Nanobody mutants against a dynamin-like helical domain-containing protein from Helicobacter pylori

The target is the dynamin-like helical domain-containing protein of Helicobacter pylori, and the binder is a nanobody. Every structure and every outcome below is computed by a structure prediction model; no assay has measured any of this binding.

Target sequence: MSAKAHLILYALNPSNPIKESHKDDLKRLFRTLNLLSRTIFVISRFDEEADIEDEEDYNKRFKIKKENIQNRLNDLISLSEKEKESLSIVAVAANPFNEGLEHWLKHKEEFQKLSHIKTLQDATQKKIKENGGKLTIIEETKKSVIQDVVDR
Starting nanobody, numbered sequentially from its first residue: QVQLQESGGGLVQAGDSLRLSCTTSGSNFSDLTMGWFRQAPGEEREFGASISSGGSTNYADSVKGRFTISRDNAKNTVYLQMNSLKAEDTAVYYCAALERSPSMSNVYRIYWGQGTQVTVSS

The two are predicted to dock like this:
């Protein structure tokens, strides 16, 4: 027994929805392996779709993208109503204003606000707790994981 | 499936050094981002260090300057060199791997090892 926990991060570009070409892989992941409840859908680079300084615009556009993701998944793998409502979906901007990692390491409070990284941190913590582990995920840990996701 | 096995834990004195190892199987190790987390009794698991597939490292403030993460792709192994150990470093240390799905490049899986105990006596 070497691995105990399995968390899935499904990264989405704001303009690149869930792909039809992935249908069989999605069915394997979410139906055969039953990993939907261990999955967080992460809309990356959300500052390209929303004004991250305007909370009303941010929330409006997030709601639209969330609904599109829910509908797209339902089209591909036929979600139940409970599954639709319980999907873990977050949106982040890991490099606000394209200022780079070095800049944001020096401006942590501003980064926390503009990136919405806390929503991913909270979602990750919840999934880890649900899978029998207690984990503290600090900003620096989440930044490392998100940087990998964003850069891809 | 990625499988992770930690080793190298033990009982040491404050000020000592210890090297942890984590060997992987079941995936192409050179493509993984690897990390170490730790959990003290009664505490939540916390980040210690990470190393990307390209070799970029990141450290928690509490260990910066004392711990060094490194990787040996030929041996499918990540290491945590822990120097100047303190009583507060006593914890179970967990290896973690971030795997990018080969068929869906935007999907990532996170795996955890079983943990290895490190105890630092004063």

1. Q: M104 sits in CDR3 of the binder. With the starting nanobody as the reference, is the M104N mutant predicted to be the better binder?
A: No, it is predicted to be worse. In the reference, M104 lies against the target's helix residues H22 and D25. N104 has no reliably modelled position, so its own contacts cannot be read. Asparagine is shorter and more polar than methionine, and probably fills this spot less well. The reference stays as it is.

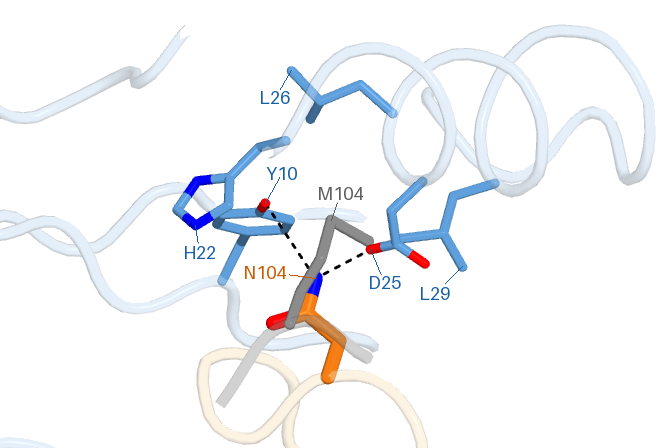
M104N, with the old side chain in gray, the new one in orange and target residues Y10, H22, D25, L26 and L29 in blue. Each close-up shows one of several predicted models, with close polar atoms joined by dashes; the description keeps to bonds found in a majority of the models.

2. Q: Is the Y111Q mutant, changed near the end of CDR3, worth synthesizing if my goal is a binder with tighter predicted binding?
A: No, it probably binds far worse. The ring of Y111 rests on the target's H6, at the start of a strand. With Q111 the model finds no dependable placement. Glutamine has no aromatic ring, and losing that flat surface is a likely reason for the predicted drop. The reference is unchanged.

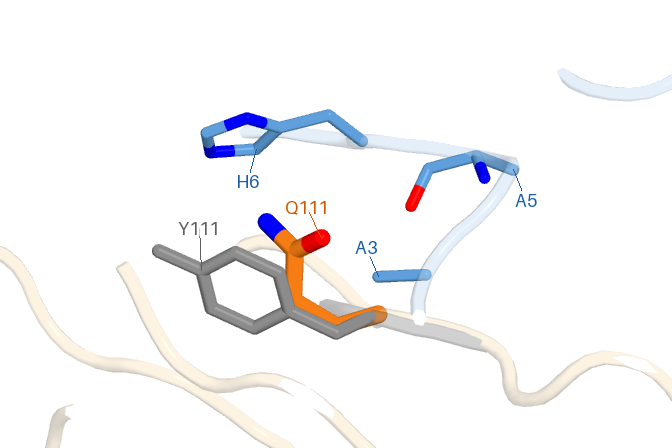
Y111Q, laid onto the earlier design's pose, with target residues A3, A5 and H6.

3. Q: I'm curious, and would appreciate your insight, about whether R109L, also in CDR3, is predicted to leave the target bound more firmly than the reference does.
A: Yes, more firmly, according to the prediction. R109 touches the target's H6 and I8, but its positive charge sits near another, on the target's R28. L109 keeps the contact with I8 and carries no charge, and the binder's W112 now also reaches the target's I137. Relief from repulsion is a plausible reason. R109L is carried forward into the new reference.

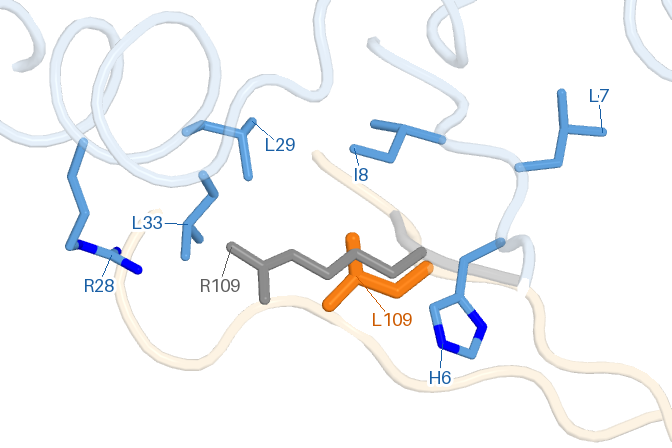
R109L, with target residues H6, L7, I8, R28, L29 and L33.

4. Q: Would four replacements together, Y59W in CDR2 with N106V, L109I and Y111H in CDR3, be expected to tighten or loosen the grip on the target?
A: Loosen it, and by a wide margin, in the model's view. None of the four new residues is placed with confidence. In the reference, Y59 has no lasting contact with the target, while the side chain of N106 hydrogen-bonds to the backbone of A11. Valine cannot make that bond, which may contribute, but the four changes cannot be separated. None is kept.

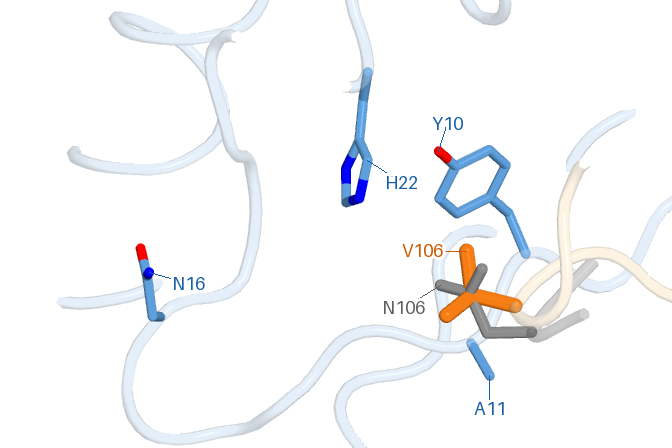
N106V, with target residues Y10, A11, N16 and H22.

5. Q: When comparing with the reference, could you kindly tell me if the mutant with S101N, S103R, Y108M and I110Y, all in CDR3, has improved predicted binding to the target?
A: Yes, predicted binding has improved. S103 only grazes the target's D25, whereas R103 forms a salt bridge with it, a natural match of opposite charges. M108 gives up a hydrogen bond to D148 but gains contact with L9. Y110 still covers L7 and L9, and its backbone now pairs with H6 as well as L7. N101, like S101, makes no lasting contact. The salt bridge is the clearest gain, though no single replacement can claim the credit. All four are carried forward.

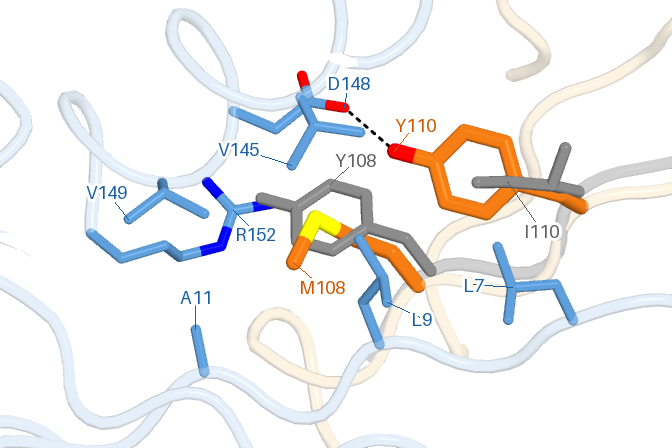
I110Y and Y108M, with target residues L7, L9, A11, V145, D148, V149 and R152.

6. Q: Is the L109V mutant predicted to be the better binder here?
A: No, it is predicted to be worse. V109 touches the same target residues as L109, A5 and I8. Around it, the backbone of W112 loses a hydrogen bond to H6 and the binder's Q1 leaves A3, while Q5, E44 and R45 pick up new contacts. Valine is smaller than leucine, so it may simply fill the space less fully. L109 remains in the reference.

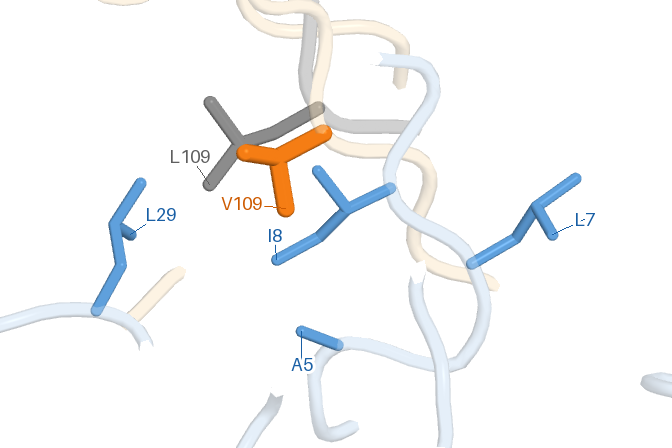
L109V, with target residues A5, L7, I8 and L29.

7. Q: Is the mutant with R100Y, V107W, M108E and Y110M, all in CDR3, worth synthesizing if my goal is a binder with tighter predicted binding?
A: No, it probably binds far worse. In the reference, R100 forms a salt bridge with the target's D148, V107 rests on Y10, M108 touches L9 and D148, and Y110 covers L7 and L9. None of the new side chains is placed reliably. R100Y removes a positive charge near D148 and M108E adds a negative one, a likely source of trouble, but the share of each replacement is unknown. The reference stands.

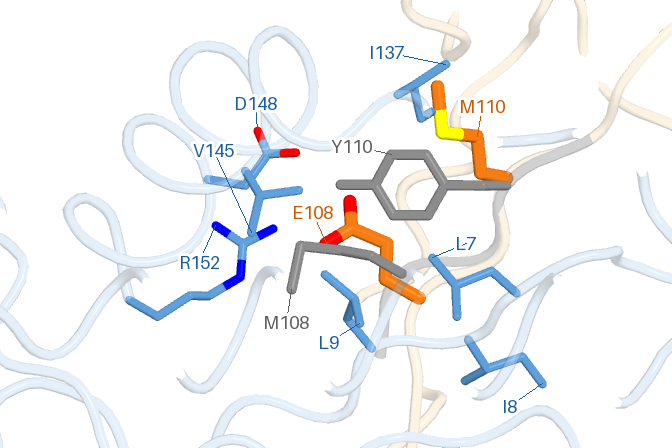
M108E and Y110M, laid onto the earlier design's pose, with target residues L7, I8, L9, I137, V145, D148 and R152.

8. Q: I'm curious, and would appreciate your insight, about whether M108Y, L109F and Y110I together are predicted to leave the target bound more firmly than the reference does.
A: No, less firmly, by prediction. Y108 keeps its backbone pairing with L9 but loses the side-chain contact with L9 and D148. F109 exchanges A5 for L29 while holding I8. I110 still covers L7 and L9, yet its backbone no longer pairs with H6. The whole pose shifts, and M104 gains Y10 as Q1 loses a bond to A5. The bulkier ring at 109 may fit poorly, but this trial cannot isolate it. None is kept.

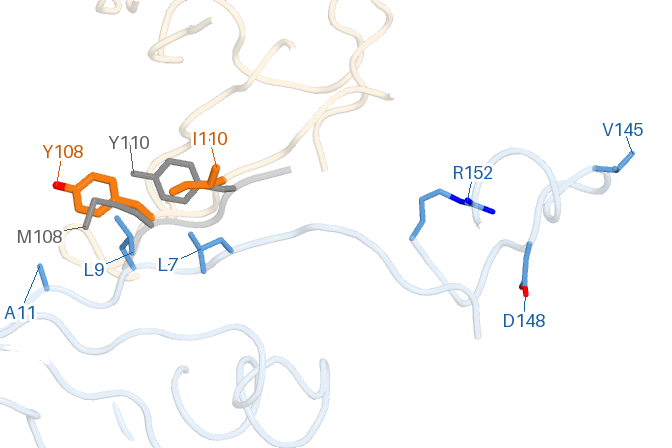
Y110I and M108Y, with target residues L7, L9, A11, V145, D148 and R152.

9. Q: Would R100L, S105T and M108R, all in CDR3, be expected to tighten or loosen the grip on the target?
A: Loosen it greatly, the model predicts. R108 does form a salt bridge with the target's D148, but L100 can no longer do so, and it makes no lasting contact. T105 loses the backbone hydrogen bond that S105 has to R152, and Q1 loses its bond to A5. The new charge pair therefore seems only to replace an old one, while other contacts disappear. The reference keeps R100, S105 and M108.

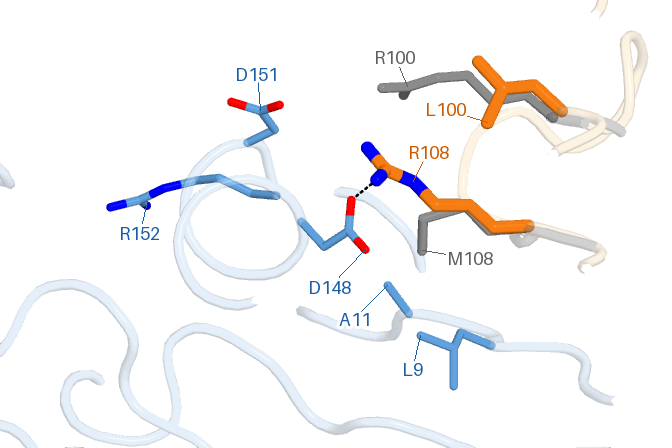
M108R and R100L, with target residues L9, A11, D148, D151 and R152.

10. Q: When comparing with the reference, could you kindly tell me if the N28T mutant, changed in CDR1, has improved predicted binding to the target?
A: No, predicted binding is on a par. Neither N28 nor T28 makes a lasting contact with the target, so a small effect is unsurprising. Y110 picks up a contact with V145, with no visible benefit. N28 stays in the reference.

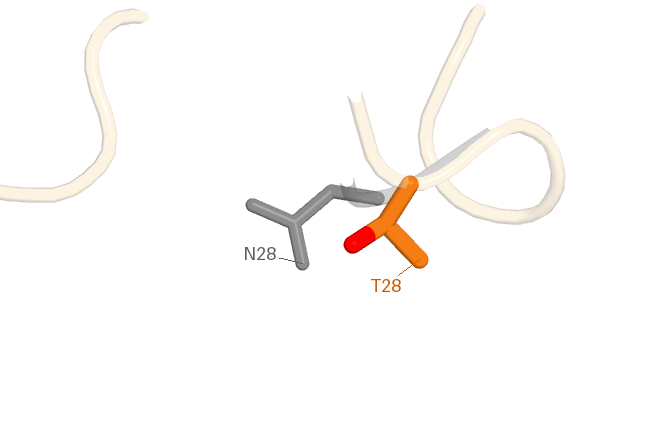
N28T, where no target residue is close enough to be drawn.

11. Q: Is the S105P mutant predicted to be the better binder here?
A: No, it is predicted to be comparable. The backbone at this CDR3 position hydrogen-bonds to the target's R152 with either residue. Since the contact belongs to the backbone, changing the side chain probably matters little. S105 stays in the reference.

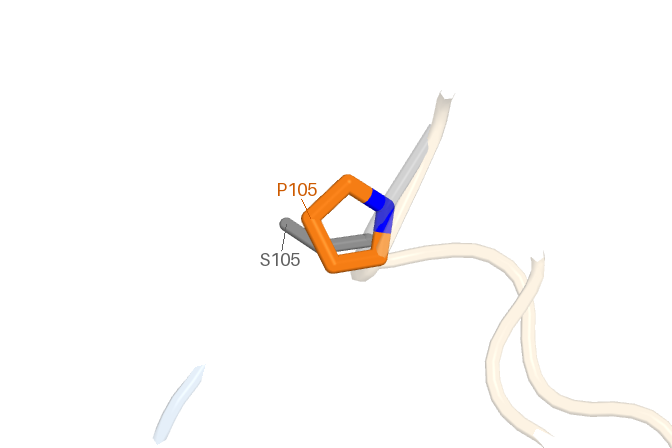
S105P, where no target residue is close enough to be drawn.

12. Q: Is the mutant with L98Q, R103P, L109Y and Y111N, all in CDR3, worth synthesizing if my goal is a binder with tighter predicted binding?
A: No, it probably binds far worse. L98 makes only a marginal contact with the target's D148, but R103 holds D25 through a salt bridge, L109 touches A5 and I8, and Y111 covers K4 and A5. No replacement has a trustworthy position. Proline has no charge to offer D25, and asparagine has no ring, so both may hurt; the trial cannot say how much. All four are dropped.

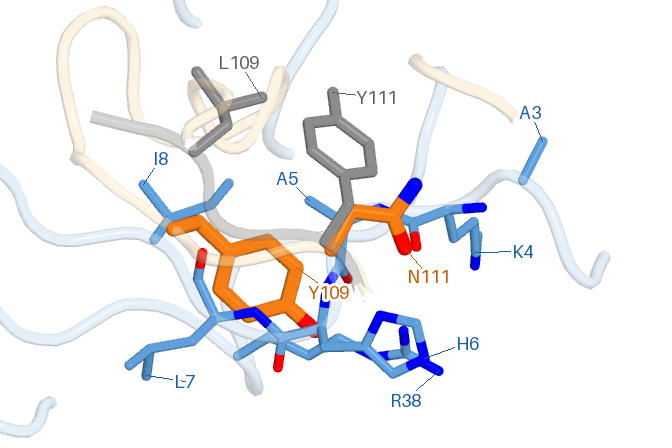
L109Y and Y111N, laid onto the earlier design's pose, with target residues A3, K4, A5, H6, L7, I8 and R38.

13. Q: I'm curious, and would appreciate your insight, about whether N106A is predicted to leave the target bound more firmly than the reference does.
A: No, less firmly, by prediction. The backbone at 106 still pairs with the target's A11, and A106 still touches Y10. What goes is the side-chain hydrogen bond to the backbone of A11, along with contact with A11 and N16. Alanine has no polar group to make that bond, which probably accounts for much of the loss, although the pose also shifts and Q1 loses its bond to A5. N106 is retained.

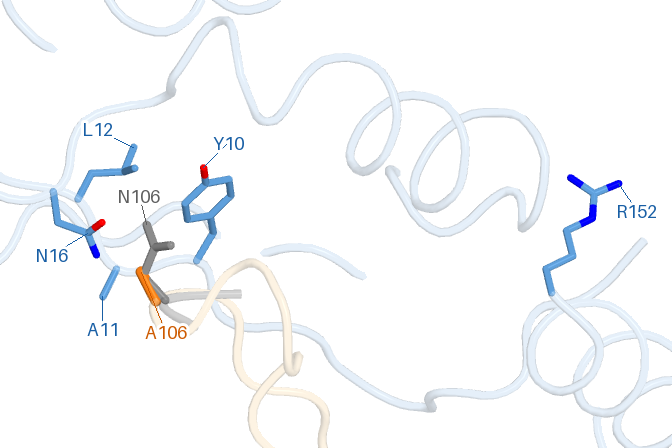
N106A, with target residues Y10, A11, L12, N16 and R152.

14. Q: Would M108T be expected to tighten or loosen the grip on the target?
A: Loosen it, the model predicts. The backbone pairing with the target's L9 survives, but the side-chain contact with L9 and D148 does not. Threonine is shorter and more polar than methionine, so it likely covers L9 less well. M108 stays in the reference.

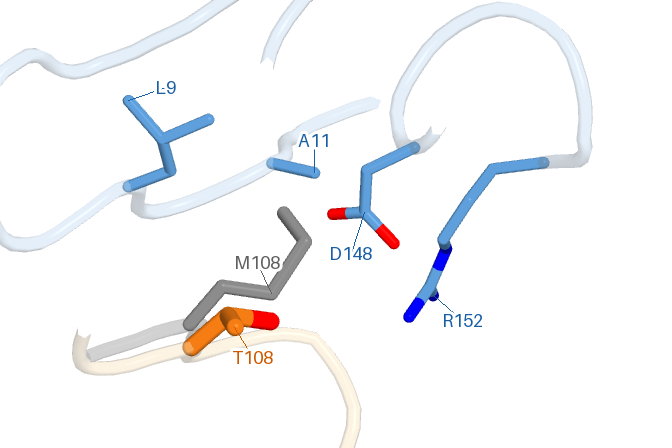
M108T, with target residues L9, A11, D148 and R152.

15. Q: When comparing with the reference, could you kindly tell me if the mutant with M34L in CDR1 and L98M and S105P in CDR3 has improved predicted binding to the target?
A: Yes, predicted binding has improved. The contacts do not explain why: none of the three new residues touches the target steadily, and the backbone bond from 105 to R152 is lost as the pose shifts. S105P alone made no clear difference, while M34L and L98M have not been tried apart. All three are carried forward.

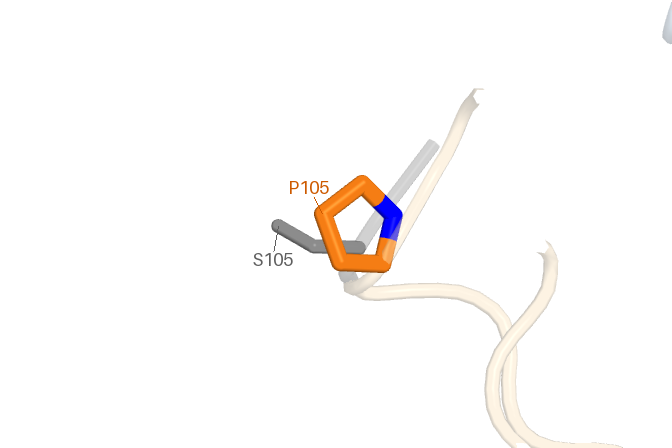
S105P, where no target residue is close enough to be drawn.

16. Q: Is the mutant with N106Y, M108Q, L109K and Y110A, all in CDR3, predicted to be the better binder here?
A: No, it is predicted to be far worse. In the reference, N106 bonds to A11, M108 touches L9, L109 touches A5, and Y110 covers L7 and L9. The model places none of the new residues dependably. Y110A removes a large side chain from L7 and L9, and L109K returns a positive charge to a spot where losing one came with a predicted gain. Either could contribute, but they are not separated. The reference stands.

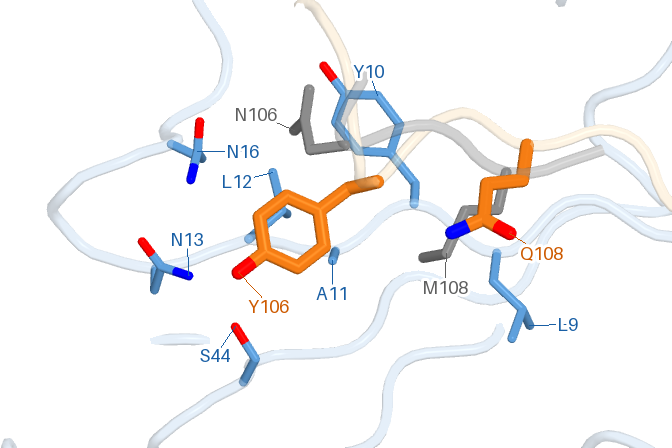
N106Y and M108Q, laid onto the earlier design's pose, with target residues L9, Y10, A11, L12, N13, N16 and S44.

The overall best is therefore the mutant from trial 15, which carries M34L, L98M, S101N, S103R, S105P, Y108M, R109L and I110Y. It is predicted to bind far better than the starting nanobody, with moderate confidence in its modelled interface.

Final nanobody: QVQLQESGGGLVQAGDSLRLSCTTSGSNFSDLTLGWFRQAPGEEREFGASISSGGSTNYADSVKGRFTISRDNAKNTVYLQMNSLKAEDTAVYYCAAMERNPRMPNVMLYYWGQGTQVTVSS

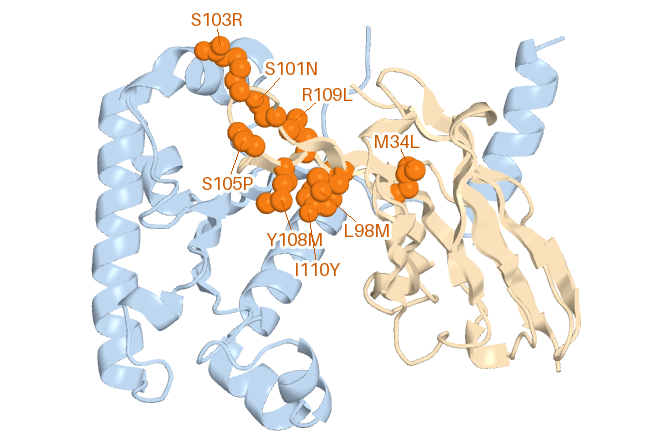
The whole final complex, with the target in pale blue, the binder in pale orange and the side chains that differ from the start as orange spheres.

What this target wants from a binder, as far as the predictions go, is a CDR3 that lies along its strand from H6 to A11 and also reaches the helix residues H22 and D25. Backbone pairing at 106, 108 and 110 recurs in the better designs, but the side chains still matter. Position 106 favors asparagine, which bonds to the backbone of A11; alanine alone is predicted to be worse. Position 108 favors methionine over threonine for covering L9, and 109 favors uncharged leucine over both arginine and the smaller valine. At 104, methionine is favored over asparagine, and at 111, tyrosine over glutamine.

Other lessons are less certain because the edits came together. Arginine at 103, facing D25, and tyrosine at 110, over L7 and L9, both arrived in a group with a predicted gain. The gain from the group at 34, 98 and 105 remains unexplained. The predictions advise against putting positive charge at 109, trimming 106 to alanine, or giving up the ring at 111. They also urge caution with replacing several contact residues at once, since most such groups are predicted to fare worse here.